The binder, an antibody Fv, covered a mostly helical surface of ParE, the toxin of a type II toxin-antitoxin system from Algoriphagus. This surface mixed charged and polar side chains with hydrophobic ones. All structures and binding effects described here were computed, not measured.

Target sequence: MEFVWTYNASEEYIQILEYLEKKWSLRVANKFVQDVDEKLELLLTNYYTFQKVEEKKVQKFLINKHITLFYLVEGKKIVLLHFWNNSQDPNKLSL

Starting Fv: VH: EVQLVESGGGLVKPGGSLKLSCAASGFNIEDYAMSWVRQTPEKRLEWVAMIAPLTGDTYYPDSVKGRFTISRDNAKNTLYLQMSSLRSEDTAMYYCARAMYPYYFDYWGQGTLVTVSA VL: DIQMTQSPASQSASLGESVTITCLASQTIDKYLAWYQQKPGKSPQLLIYAASKLADGVPSRFSGSGSGTKFSFKISSLQAEDFVSYYCQQSYDYPLTFGGGTKLEIK

Structure prediction before any mutation:
Amino acid sequence: MEFVWTYNASEEYIQILEYLEKKWSLRVANKFVQDVDEKLELLLTNYYTFQKVEEKKVQKFLINKHITLFYLVEGKKIVLLHFWNNSQDPNKLSL
Amino acid sequence: EVQLVESGGGLVKPGGSLKLSCAASGFNIEDYAMSWVRQTPEKRLEWVAMIAPLTGDTYYPDSVKGRFTISRDNAKNTLYLQMSSLRSEDTAMYYCARAMYPYYFDYWGQGTLVTVSA
Amino acid sequence: DIQMTQSPASQSASLGESVTITCLASQTIDKYLAWYQQKPGKSPQLLIYAASKLADGVPSRFSGSGSGTKFSFKISSLQAEDFVSYYCQQSYDYPLTFGGGTKLEIK
Repeated sequence: MEFVWTYNASEEYIQILEYLEKKWSLRVANKFVQDVDEKLELLLTNYYTFQKVEEKKVQKFLINKHITLFYLVEGKKIVLLHFWNNSQDPNKLSL
Repeated sequence: EVQLVESGGGLVKPGGSLKLSCAASGFNIEDYAMSWVRQTPEKRLEWVAMIAPLTGDTYYPDSVKGRFTISRDNAKNTLYLQMSSLRSEDTAMYYCARAMYPYYFDYWGQGTLVTVSA
Repeated sequence: DIQMTQSPASQSASLGESVTITCLASQTIDKYLAWYQQKPGKSPQLLIYAASKLADGVPSRFSGSGSGTKFSFKISSLQAEDFVSYYCQQSYDYPLTFGGGTKLEIK
């Protein structure tokens, strides 16, 4: 099982990091990296625990209070679609 | 292949100015954080500047803040370091480096020597 | 600022031996530590990032460990080309800071 980062997810991830680094500190940005790594490990653990996973259906997973990960499962791949700021207008989310 | 080639080093008197260039090839500098790191005659490595890829936000240690400016020309794929109010302690080999988050330096240029002496 | 205290400053060893170099951080840096090798007259080269992850193409005789404030770098089965200088670097917070370096010399 492997993670595949779409262009949108990768760009949004870097945008969040640069925002946190500028607005708060490098340390806060590094905390977000750690939060994402921990949650991705949980996704893998949940996948290996359950036999049944909905293929190609967009799912969401809370990274922290502010950021939601949108993803889907396709075969042996977990495809990362978006890192979404929860305070944004939900109508701007394109899935 | 990734390459970083610095130029513009030389001998400068205290209080003087110098602009370093770093030509990048094998990747687009707009996609990566880019940095200048210097090595003193005592072989100490010191980070001196960072520029973020998406926003172009810049960061400096207190020792050079207000005197050094990192910039880039994405069309020329070139990174710059404008140095002013130079001091003898700025004497060092200056390296251009590509940074990966969380900010380790995966590619370095060969360096360009800056000597600040009366 | 986060100070990195690297030890020893120099070390002698023989081919085939193992050596360990240590970096101590003045405050926690989690795992945000990198190790570099620098050959005479050349720029530094990345060996290890995130305390323990080998960079692409780095031989497995190099390893790193640690978290928090104490970090170790080990070279197993020393080769002739390994007798050069090594530096650690933290990226936990600005300013980014390096250890003072370790020069490894052949006995």

Residues are numbered sequentially along each chain, not by an antibody convention. The starting design served as the first lead.

## Step 1: Both CDR3 loops

Once heavy-chain Y101D and Y103F and light-chain D93N and L96M were in the sequence, predicted affinity was far lower. No reliable pose emerged. Heavy-chain Tyr101 had packed against target Leu17, Leu26 and Val33, and Tyr103 had hydrogen-bonded to target Glu21, which phenylalanine cannot do. The light-chain pair had only grazed the target. No single mutation could be blamed.

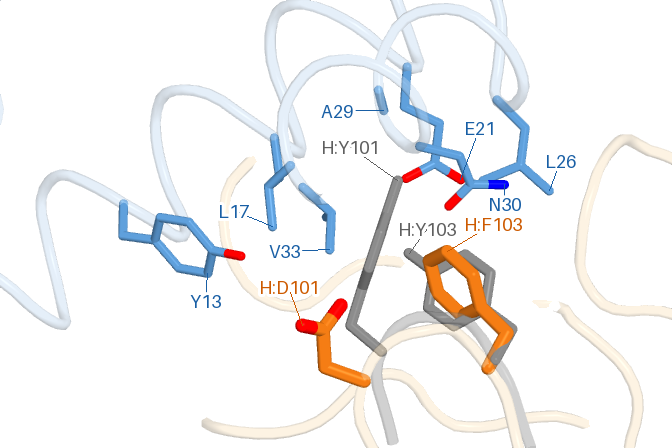
Heavy-chain Y101D and Y103F overlaid on the earlier pose near target Leu17, Glu21 and Leu26, with old side chains gray, new ones orange and target residues blue. Only one of the repeated predictions is pictured each time, with dashes for its possible hydrogen bonds; a bond that most other predictions lack is treated as absent in the text.

## Step 2: Light-chain 93

Against the current lead, the light-chain D93W variant lost heavily on predicted affinity. Asp93 had only brushed target Ser25, Leu26 and Arg27, yet tryptophan left the pose uncertain. Those marginal contacts did not explain the loss, though a negative charge near Arg27 may have mattered.

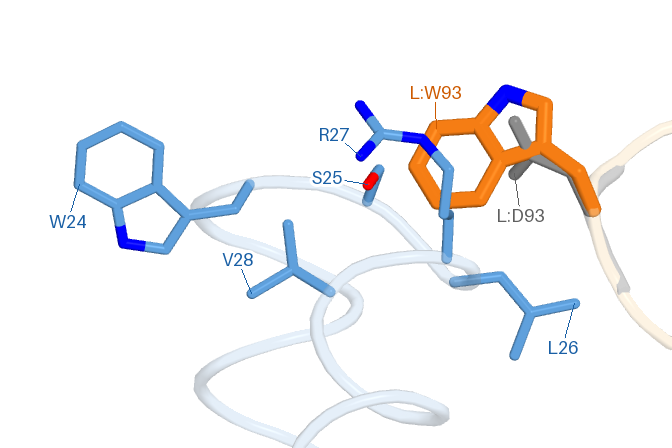
Light-chain D93W overlaid on the earlier pose beside target Ser25, Leu26 and Arg27.

## Step 3: Heavy-chain 103

Under heavy-chain Y103W, the modeled interface became much weaker. Tyr103 had offered a hydroxyl to target Glu21 and a ring to Leu26. Tryptophan yielded no dependable pose, probably because its larger ring could not reproduce that geometry.

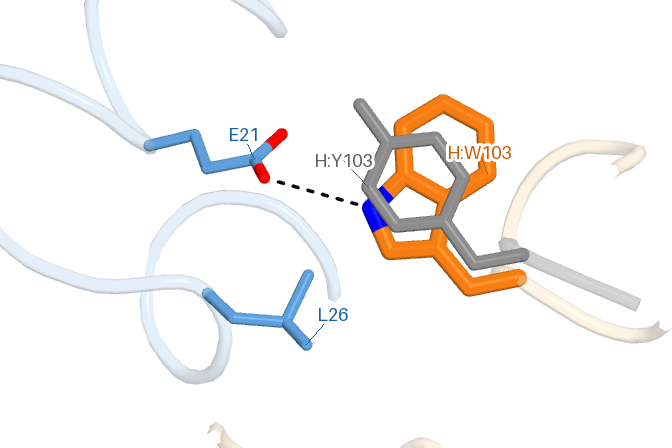
Heavy-chain Y103W with target Glu21 and Leu26.

## Step 4: CDR-H2 and CDR-L3

Modeling suggested that heavy-chain L54Y with light-chain D93Q and Y94F greatly loosened binding. The Fv could not be placed reliably. Heavy-chain Leu54 had nestled against target Ile14, Gln15 and Glu18, and light-chain Tyr94 had hydrogen-bonded to Glu21. Added bulk, the missing hydroxyl or the loss of Asp93 could each have contributed.

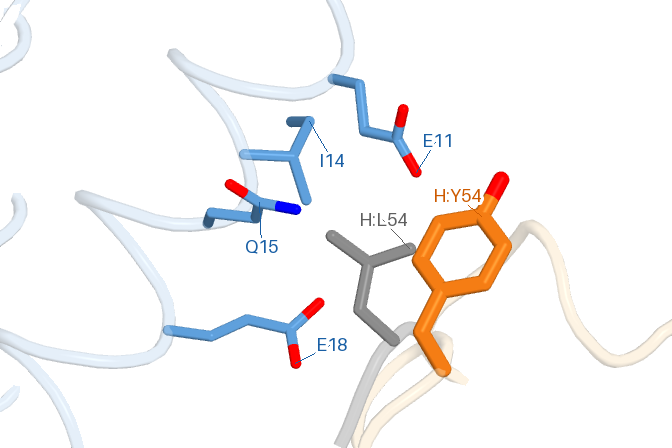
Heavy-chain L54Y overlaid on the earlier pose near target Ile14, Gln15 and Glu18.

## Step 5: Around target Glu21

With heavy-chain Y103H and light-chain D93G and Y94R in place, expected affinity fell sharply. Both tyrosines had hydrogen-bonded to target Glu21 and rested on Leu26. Histidine and arginine can also partner a carboxylate, but with Asp93 gone too, no convincing pose formed.

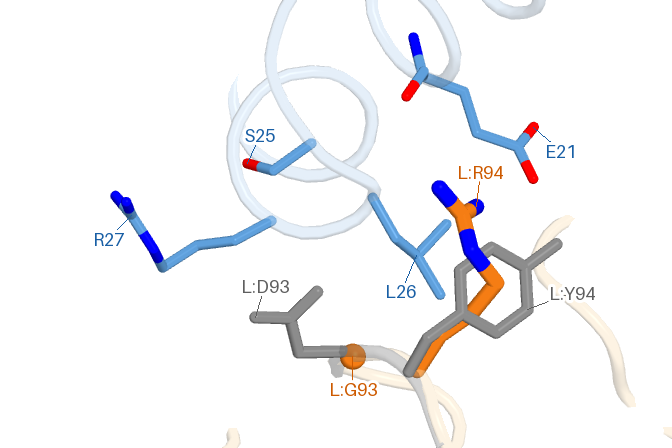
Light-chain Y94R and D93G overlaid on the earlier pose near target Glu21, Leu26 and Arg27.

## Step 6: Three loops

The variant carrying heavy-chain D57N and Y103L and light-chain S91R lost to the current lead on predicted affinity. Heavy-chain Asn57 still touched target Lys22, while Leu103 kept Leu26 but gave up Glu21, plausibly a costly loss. Light-chain Arg91 hydrogen-bonded to target Asn30, as the serine backbone had. Heavy-chain Tyr101 traded target Leu26 and Val33 for Ile14.

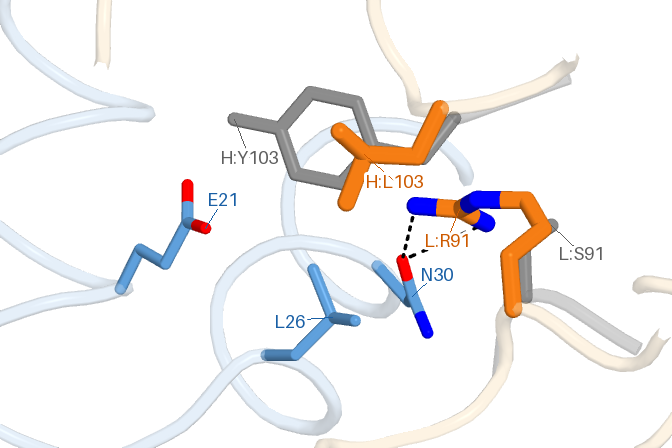
Heavy-chain Y103L and light-chain S91R with target Glu21, Leu26 and Asn30.

## Step 7: Light-chain 93 again

Under light-chain D93Y, the computed interface became far weaker. As with tryptophan, no trustworthy pose remained. Despite its faint contacts, this position appeared to need aspartate's charge, its small size or its influence on the loop.

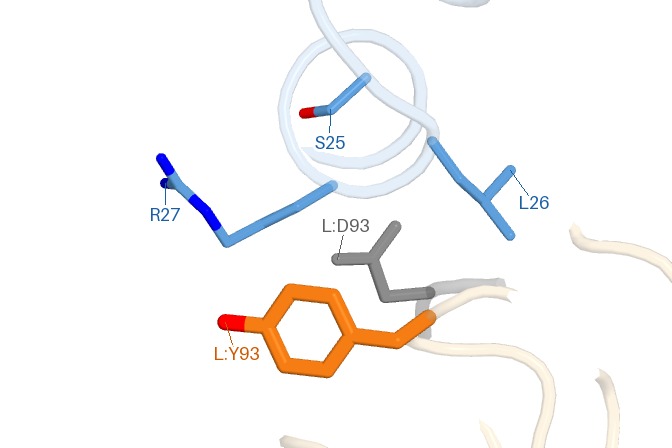
Light-chain D93Y beside target Ser25, Leu26 and Arg27.

## Step 8: Heavy-chain 59

The modeled complex suggested that heavy-chain Y59H loosened binding. Tyr59 had packed on target Glu21, whereas histidine hydrogen-bonded to it. Heavy-chain Tyr101 also bonded to Glu21, and light-chain Tyr32 to target Gln34, but heavy-chain Asp57 left Lys22. The new hydrogen bonds apparently did not repay the lost packing.

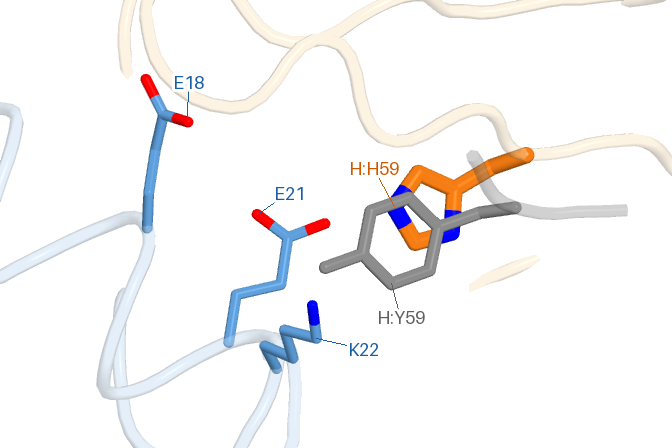
Heavy-chain Y59H with target Glu18, Glu21 and Lys22.

## Step 9: Two tyrosines and a serine

Once heavy-chain Y59V and Y103F and light-chain S91N were introduced, predicted affinity was much lower. The pose became indeterminate. Target Glu21 had been deprived of both a neighboring ring and a hydroxyl partner, a likely cause, although the serine whose backbone bonded to Asn30 had also changed.

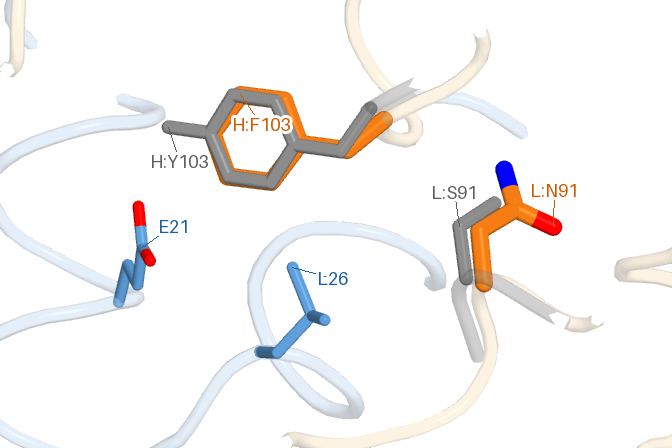
Heavy-chain Y103F and light-chain S91N with target Glu21 and Leu26.

## Step 10: Heavy-chain 104

Against the current lead, the heavy-chain Y104W variant won on predicted affinity and was carried forward. Neither residue touched the target consistently, so the effect was presumably indirect, perhaps through the shape of CDR-H3. Nearby Tyr101 left target Val33 to pack against and hydrogen-bond with Glu21.

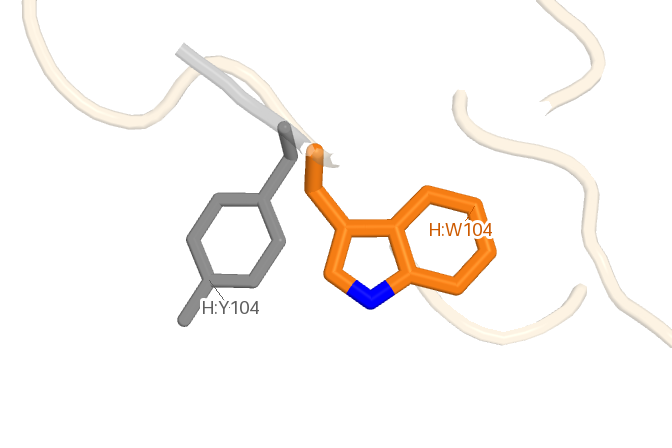
Heavy-chain Y104W, with no target residue close enough to be drawn.

## Step 11: Three tyrosines

Under heavy-chain Y101R and light-chain Y32F and Y92D, the modeled interface became stronger, making this the current lead. Heavy-chain Arg101 kept target Leu17, released Leu26 and formed a salt bridge with Glu21. Light-chain Asp92 added a salt bridge and a backbone hydrogen bond to target Arg27. Light-chain Phe32 lost tyrosine's hydrogen bond to target Asn30 but packed on Asn30 and Gln34, while Asp30 bonded to Gln34. Charge pairing probably helped, though no mutation was tested alone.

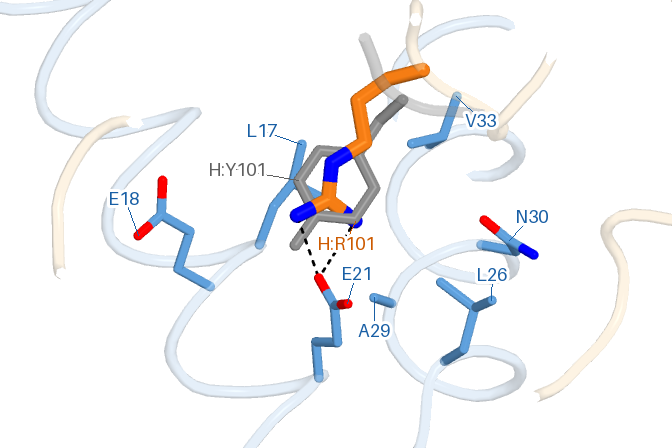
Heavy-chain Y101R near target Leu17, Glu18, Glu21 and Leu26.

## Step 12: CDR-H2 and CDR-L1

The modeled complex suggested that heavy-chain A52K, P53D and L54F with light-chain D30N loosened binding. Heavy-chain Lys52 formed a salt bridge with target Glu21, but Asp53 set a negative charge beside Glu18, and Phe54 lost leucine's contact with Ile14. Light-chain Asn30 preserved the bond to target Gln34. Heavy-chain Arg101 left target Leu17 and paired with Glu18, while heavy-chain Tyr59 and light-chain Tyr94 stopped packing on Glu21. Repulsion and lost packing may have outweighed the new bridges.

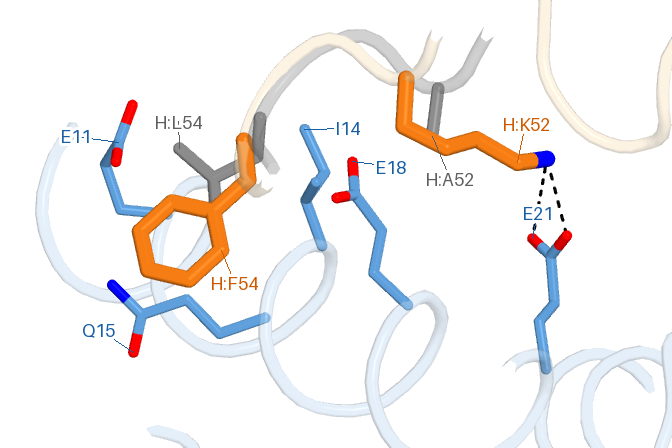
Heavy-chain L54F and A52K with target Ile14, Gln15, Glu18 and Glu21.

## Step 13: Four heavy-chain positions

Once heavy-chain M50L, P53K, L54I and A99L were in the sequence, predicted affinity was higher, and all were carried forward. Pro53 had packed on target Glu18, whereas Lys53 bonded to it through the backbone and made a salt bridge with Glu11. Ile54 retained target Ile14 and Gln15 and added packing on Glu18, which Thr55 gave up. Positions 50 and 99 made no lasting contact before or after. Heavy-chain Arg101 reached target Ile14, and light-chain Asp93 bonded to the backbone of Arg27. Lysine plausibly suited this acidic patch, but the credit could not be divided.

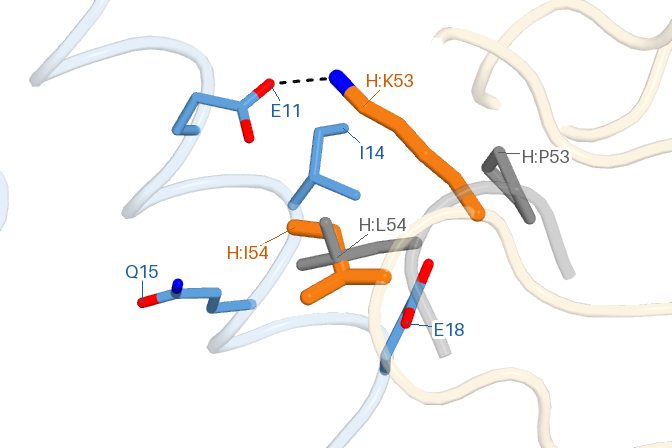
Heavy-chain L54I and P53K with target Glu11, Ile14, Gln15 and Glu18.

## Step 14: Heavy-chain 52

Against the current lead, the heavy-chain A52Y variant lost badly on predicted affinity. Alanine had touched only target Glu18, while tyrosine also packed on and hydrogen-bonded to Glu21. However, heavy-chain Arg101 left target Ile14 and paired with Glu18, and light-chain Asp92 lost its bond to Asn30. As with lysine, a larger side chain here seemed to disturb the surrounding fit.

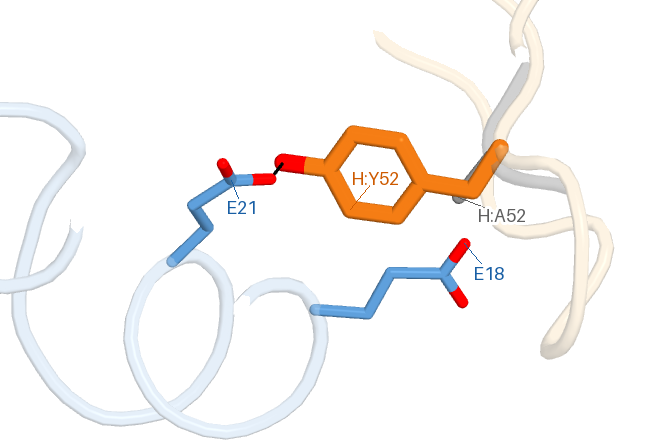
Heavy-chain A52Y with target Glu18 and Glu21.

## Step 15: The edges of the site

Under heavy-chain I54V and D57F and light-chain T28S and L96K, the computed interface became much weaker. No credible pose remained. Valine shortened the side chain against target Ile14, and phenylalanine removed a negative charge beside Lys22. Light-chain Thr28 and Leu96 had only skimmed target Arg27 and Leu26, respectively. The cause was unresolved.

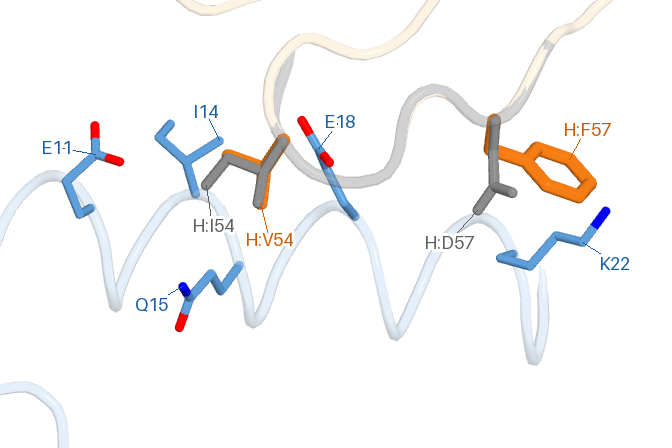
Heavy-chain I54V and D57F overlaid on the earlier pose near target Ile14, Glu18 and Lys22.

## What the predictions favored

The best design came from step 13, with a confidently modeled interface and far stronger predicted binding than the start. It carried heavy-chain M50L, P53K, L54I, A99L, Y101R and Y104W, and light-chain Y32F and Y92D.

Final Fv: VH: EVQLVESGGGLVKPGGSLKLSCAASGFNIEDYAMSWVRQTPEKRLEWVALIAKITGDTYYPDSVKGRFTISRDNAKNTLYLQMSSLRSEDTAMYYCARLMRPYWFDYWGQGTLVTVSA VL: DIQMTQSPASQSASLGESVTITCLASQTIDKFLAWYQQKPGKSPQLLIYAASKLADGVPSRFSGSGSGTKFSFKISSLQAEDFVSYYCQQSDDYPLTFGGGTKLEIK

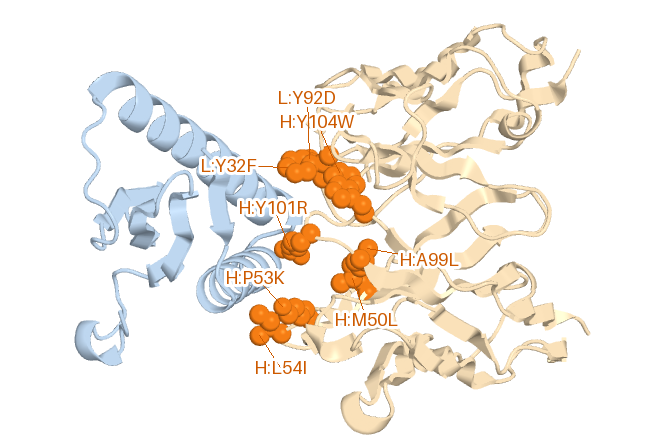
The final complex, with the target pale blue, the binder pale orange and side chains differing from the start as orange spheres.

The predictions favored surrounding target Glu21 with heavy-chain Tyr59, Arg101 and Tyr103 and light-chain Tyr94, with the last two also covering Leu26. They favored complementary charges at the flanks: heavy-chain Lys53 for target Glu11, and light-chain Asp92, beside Asp93, for Arg27. Target Ile14 suited a medium aliphatic residue at heavy-chain 54, and target Asn30 to Gln34 accepted light-chain Phe32. Several of these preferences rested on grouped mutations, whereas tryptophan at heavy-chain 104 helped on its own.

The models argued against enlarging heavy-chain Ala52, replacing heavy-chain Tyr59 or Tyr103, putting an aromatic ring at light-chain 93 and, less certainly, placing an acid beside target Glu18. Extra polar bonds were not favored when they came at the expense of existing packing.